Side-chain substitutions in a minibinder against a CSD domain-containing protein

The target was a CSD domain-containing protein from Actinomycetota.

Target sequence: MTPQAHGVITSFDPEVGLGEVDVDGVTLPFHCIAIADGSRNIEVGAEVTVSSTRRFGRVEASRISRRAG

Starting binder sequence: QSPIDKVFSRLSKYKNIGELIEEIKKVAAENYPEEKAKLLESLLLMAKPMIEERLKSGKQSFEEVAEELRKDLNEILNQ

All structures and binding changes described here were computed predictions, not measurements.

1. In the presence of L43Q and M46W, predicted binding appeared diminished. On the binder's third helix, L43 had rested against target H31, and M46 had spanned target L18, P29, F30, H31 and F56. The variant could not be placed reliably, but a rigid tryptophan may have fitted less easily than a flexible methionine. The starting design remained the parent sequence, the base for the next step.

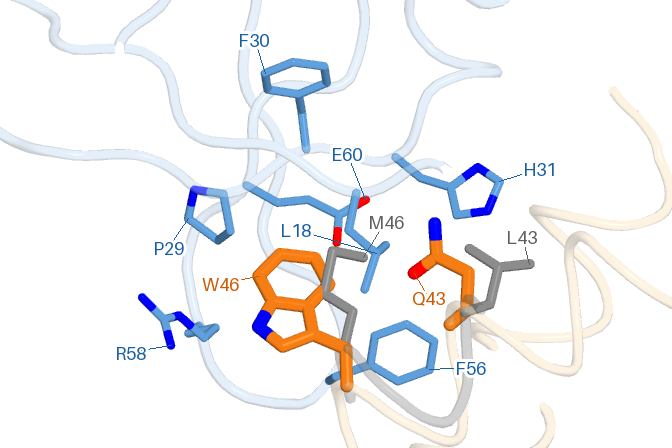
M46W and L43Q near target L18, P29, F30, H31 and F56, with old side chains in gray, new ones in orange and target residues in blue. Dashes in these pictures mark polar contacts in a single prediction; the text goes by what most predictions agree on, which may be fewer bonds.

2. Versus the parent sequence, I51W with E68W was predicted to bind worse. Binder I51 had only grazed target F56, and E68, on the fourth helix, had made no consistent contact. The old contacts therefore did not explain the loss, and no dependable complex emerged to show new ones.

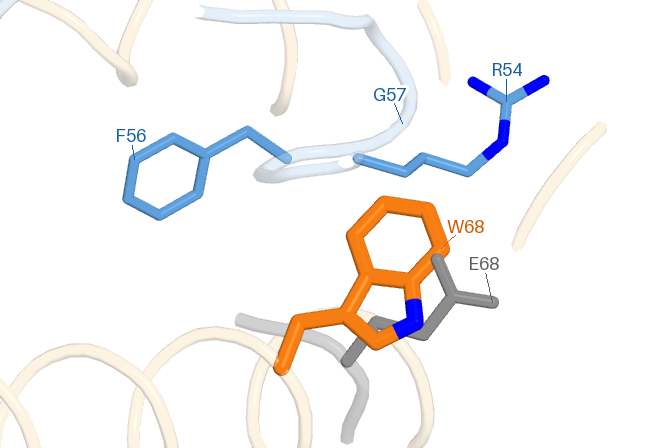
E68W beside the target's R54, F56 and G57.

3. The predicted effect of S42N with L73Y was weaker binding. Binder S42 on helix 3 had hydrogen-bonded to target H31, while L73 on helix 4 had leaned on target F56. Larger side chains might have disturbed either contact, though the variant's position was too uncertain to tell.

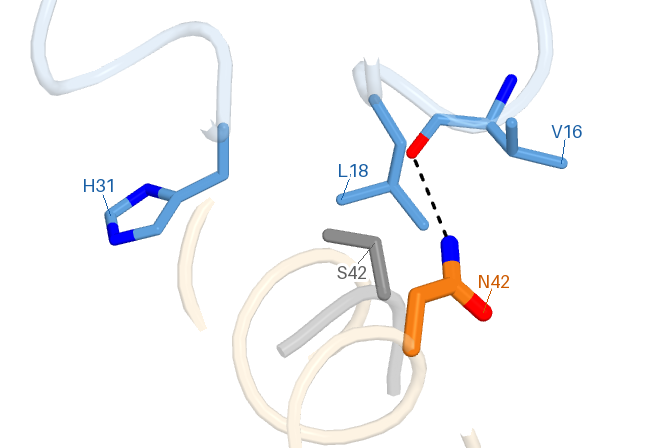
S42N near target V16, L18 and H31.

4. D72A with L73F made predicted binding much stronger, and this variant became the parent sequence. Binder D72 had touched target R55 and F56 and hydrogen-bonded to the F56 backbone. A72 merely brushed R55, and F73 lost the leucine's contact with F56. Elsewhere, binder I51 and V65 settled against F56 and M46 reached target E60, although binder S42 and R54 lost their original hydrogen bonds. The gain may have come from repacking around F56, and neither substitution could be credited alone.

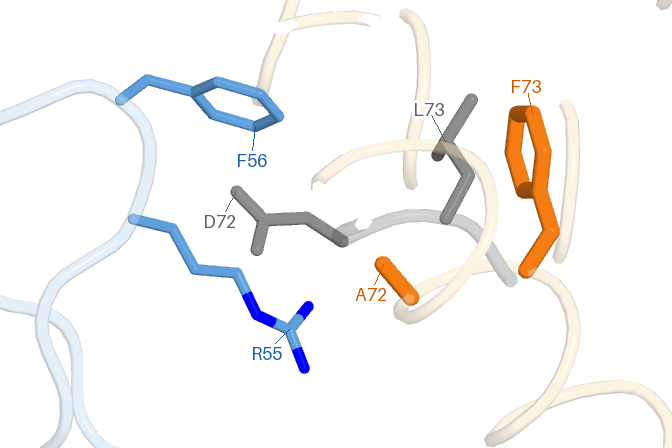
D72A and L73F with target R55 and F56.

5. The I51F and Q60M variant was expected to bind far less avidly than the parent sequence. Binder position 51 still met target F56, and methionine at loop position 60 pressed on the ring that glutamine had only skimmed. However, binder M46 lost target E60 and I76 lost target H31. Extra bulk around F56 perhaps shifted the helices at the expense of other contacts.

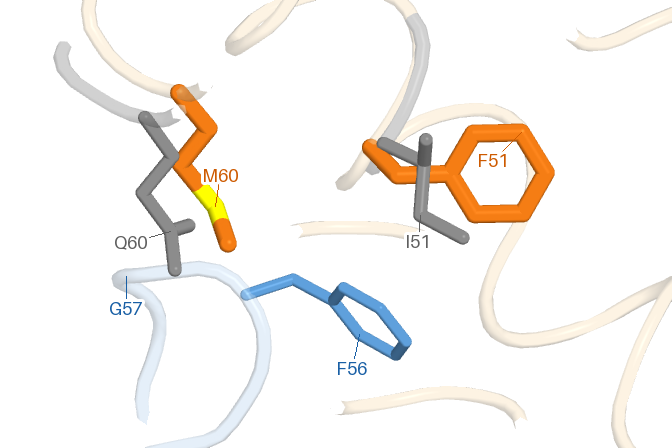
Q60M and I51F near target F56 and G57.

6. Grafting L39Y and R54Y onto the parent sequence greatly loosened its modelled grip. On helix 3, Y39 kept the leucine's contacts with target H31 and R40 and added C32, but Y54 gave up the arginine's hold on target F56 and G57. Binder I51 and V65 also left F56. Although L43 and M46 now reached that ring, they apparently did not compensate.

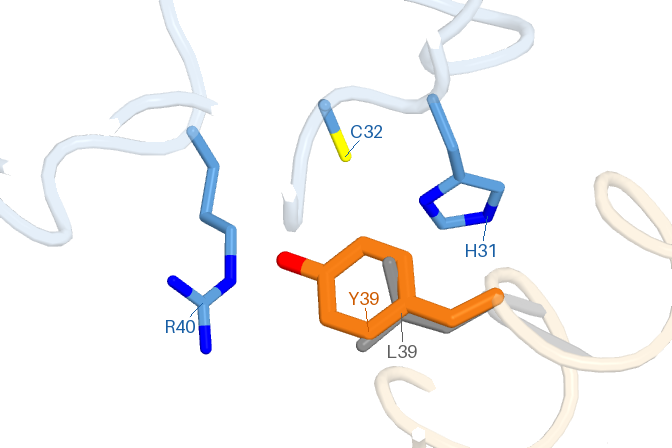
L39Y with target H31, C32 and R40.

7. In the presence of E68V and Q79Y, computed binding appeared sharply diminished. In the parent sequence, binder E68 now lay against target F56 and hydrogen-bonded to its backbone, while the terminal Q79 touched target I33. Valine's side chain cannot form that bond, a possible cause of the loss, although no trustworthy structure of the complex was obtained.

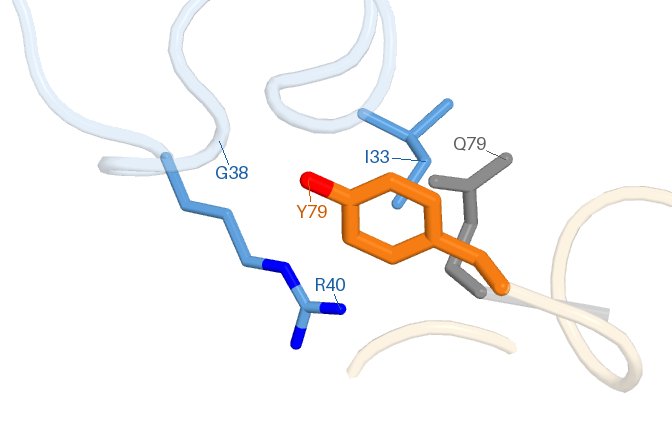
Q79Y, with the variant overlaid on the earlier design's pose, near target I33, G38 and R40.

8. Versus the parent sequence, L39I with I51L was predicted to bind far worse. Both binder positions kept their target partners, H31 and R40 for position 39 and F56 for position 51. Their neighbours rearranged, with binder M46 losing H31, R54 losing F56 and L43 gaining it. Leucine and isoleucine differ only in branching, so the result suggested that shape mattered as well as hydrophobicity.

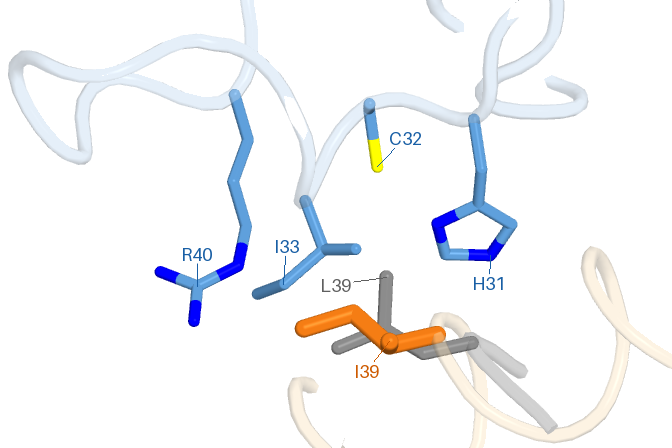
L39I beside target H31, C32, I33 and R40.

9. The expected effect of L43N with Q79F was much weaker binding. Binder N43 still touched target H31, but F79 did not keep the glutamine's contact with target I33, and binder M46 lost target H31 and E60. A smaller, polar residue one helical turn away may have supported M46 poorly, while the phenylalanine found no lasting partner.

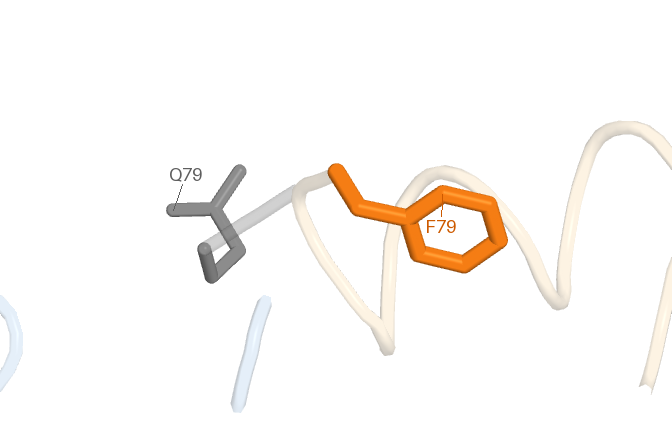
Q79F, with the old binder overlaid on the new pose and no target residue near enough to draw.

10. M50F with I76F made predicted binding weaker. On helix 3, M50 had contacted target F56 and R58, whereas F50 kept R58 and exchanged F56 for P29. On helix 4, F76 met target H31 and I33 just as isoleucine had. A stiff ring at position 50 may have followed the surface of F56 less well than methionine.

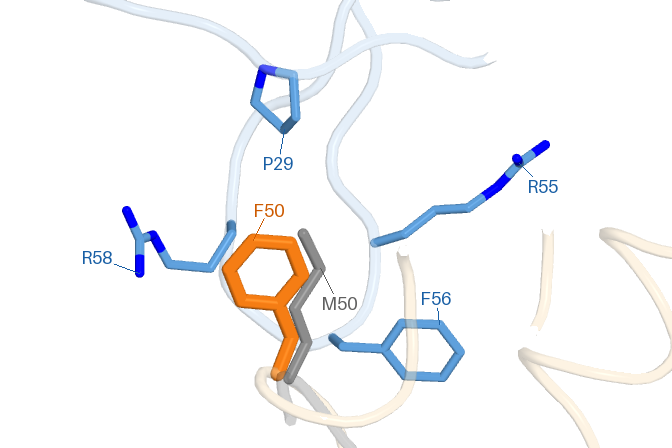
M50F near target P29, R55, F56 and R58.

11. The M46F and E68D variant was expected to bind far less avidly than the parent sequence. Binder F46 retained target L18, F30, H31 and E60, adding P29 and a backbone hydrogen bond to R58. D68, one carbon shorter than glutamate, still touched target F56 but lost the bond to its backbone, and binder V65 lost F56 as well. These losses may have outweighed the additions.

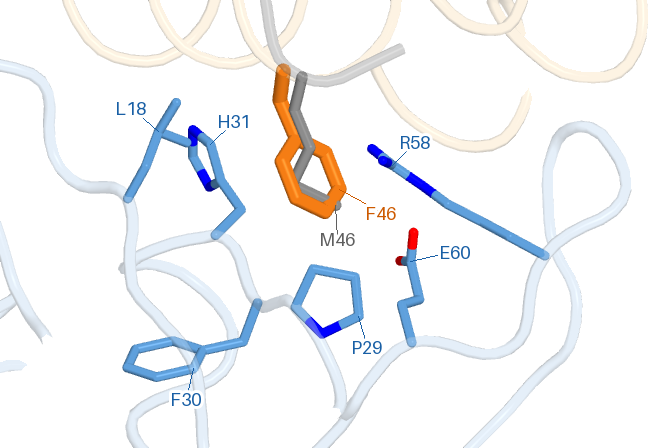
M46F among target L18, P29, F30, H31, R58 and E60.

12. Grafting Q60I and E68R onto the parent sequence greatly loosened its predicted grip. Binder Q60 had made only glancing contact with target F56 and G57. Arginine's side chain could not replace E68 as a hydrogen-bond acceptor for the F56 backbone, and might have been repelled by target R55. Both ideas were tentative, since the variant had no reliable placement.

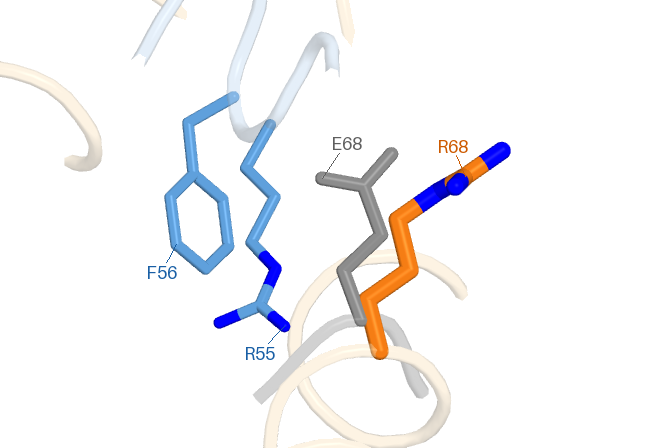
E68R, with the variant overlaid on the earlier design's pose, beside target R55 and F56.

13. In the presence of S42G and I76V, predicted binding appeared essentially unaffected, and the parent sequence was retained. Binder S42 had touched target L18 and hydrogen-bonded to the V16 backbone, whereas glycine only grazed this patch. V76 kept target I33 but lost H31, which binder L43 and M46 also left. New contacts of binder L45 with target V16 and A72 with target R55 may have offset the losses.

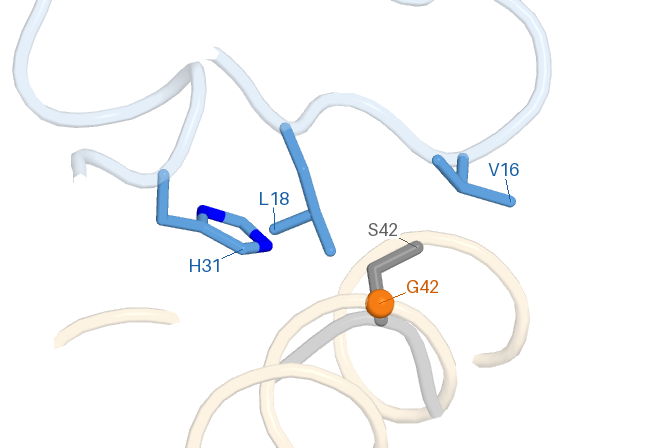
S42G near target V16, L18 and H31.

14. Versus the parent sequence, M46F with A72E was computed to bind far worse. Binder F46 again added target P29. E72 formed a salt bridge with target R55, which alanine had scarcely reached, but also sat near the negative charge of target E60. Binder L39 lost its packing against target H31, and M50 lost target F56. Charge repulsion was one possible cause, and the aromatic ring at position 46 another.

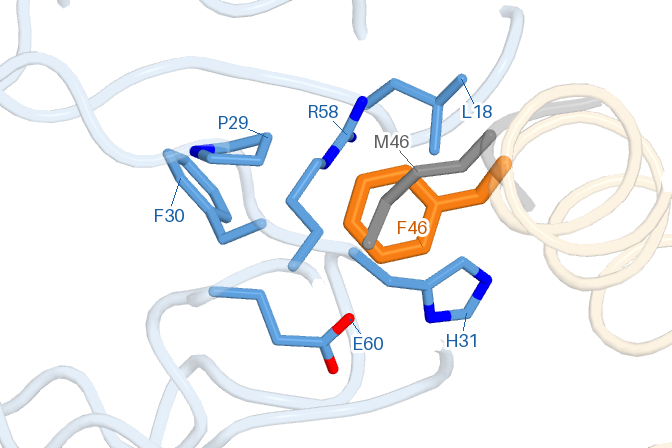
M46F with target L18, P29, F30, H31, R58 and E60.

15. The modelled effect of S42K with L43Y was much weaker binding. Binder K42 touched target V16 without serine's hydrogen bond. Y43 extended beyond target H31 to F56 and hydrogen-bonded to target E60. Meanwhile binder L45, M46 and M50 lost target L18, E60 and F56, respectively, suggesting that the larger side chains disturbed the seating of helix 3.

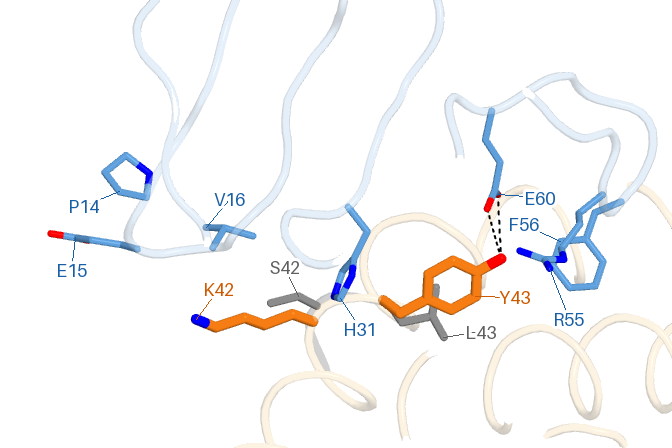
L43Y and S42K near target V16, H31, R55, F56 and E60.

16. L43K with R54Q made predicted binding stronger, and both substitutions entered the parent sequence. Binder K43 kept the leucine's contact with target H31 and added a salt bridge to target E60, despite the nearby positive charge of target R55. Lysine plausibly suited this site because it combines a hydrocarbon stem with a charged tip. Binder Q54 still touched target F56 and G57 while removing a positive charge beside an arginine-flanked loop, so either substitution could have helped.

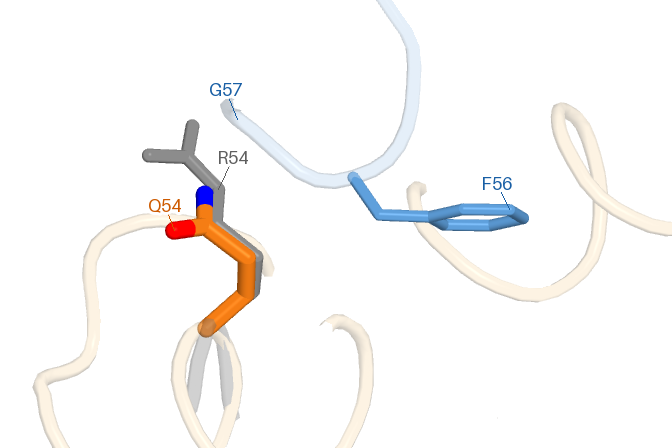
R54Q beside target F56 and G57.

17. The S42G and F73L variant was expected to bind more avidly than the parent sequence, and replaced it. Glycine gave up serine's hydrogen bond to target H31 and most of its contact with V16. As in step 13, binder L45 gained V16, perhaps because glycine left room for a closer approach. Neither F73 nor the restored leucine contacted the target consistently, so the contacts did not explain any contribution from that substitution.

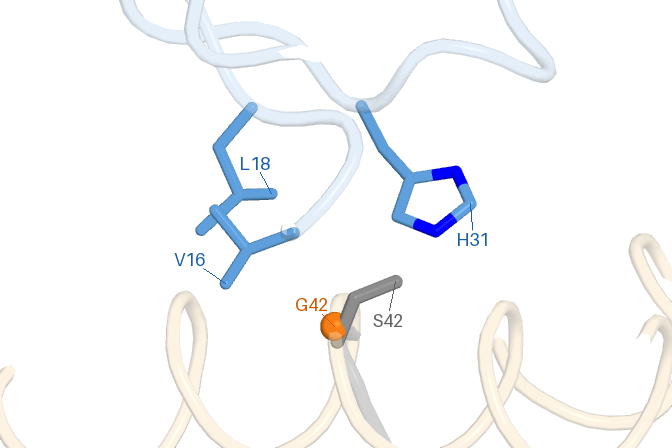
S42G with target V16, L18 and H31.

The best design came from step 17. It differed from the start by S42G, L43K, R54Q and D72A, and was predicted to bind far better, with a confidently modelled interface.

Final binder sequence: QSPIDKVFSRLSKYKNIGELIEEIKKVAAENYPEEKAKLLEGKLLMAKPMIEEQLKSGKQSFEEVAEELRKALNEILNQ

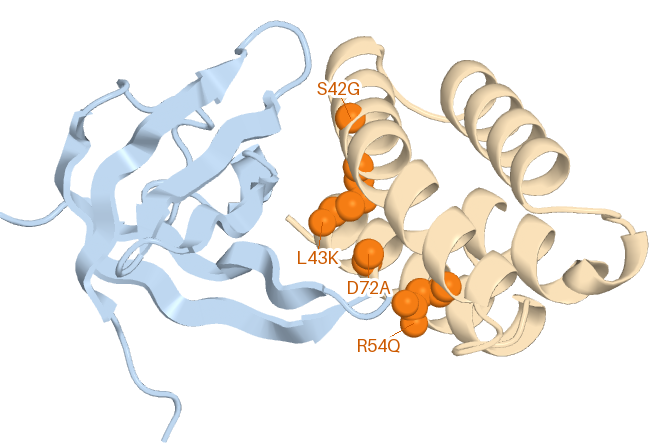
The whole final complex, with the target in pale blue, the binder in pale orange and side chains that differ from the start as orange spheres.

The predictions favored a binder that surrounded target F56 with aliphatic side chains from helices 3 and 4, namely A47, M50, I51, V65 and L69, joined by a neutral Q54 and by E68 bonding to the F56 backbone. Around target H31, they favored binder L39 and I76, with a flexible M46 that also covered target L18, P29 and F30. Complementary charges completed the interface, pairing binder E35, K43 and E75 with target R40, E60 and R55. Small residues were preferred at binder positions 42 and 72.

The predictions argued against aromatic residues at binder positions 39, 43, 46, 50, 51, 54, 76 and 79, against replacing E68, and against altered branching at 39 and 51. Because every step paired two substitutions, these preferences remained inferences. An added contact often came with weaker predicted binding when packing on target F56 or H31 was lost elsewhere.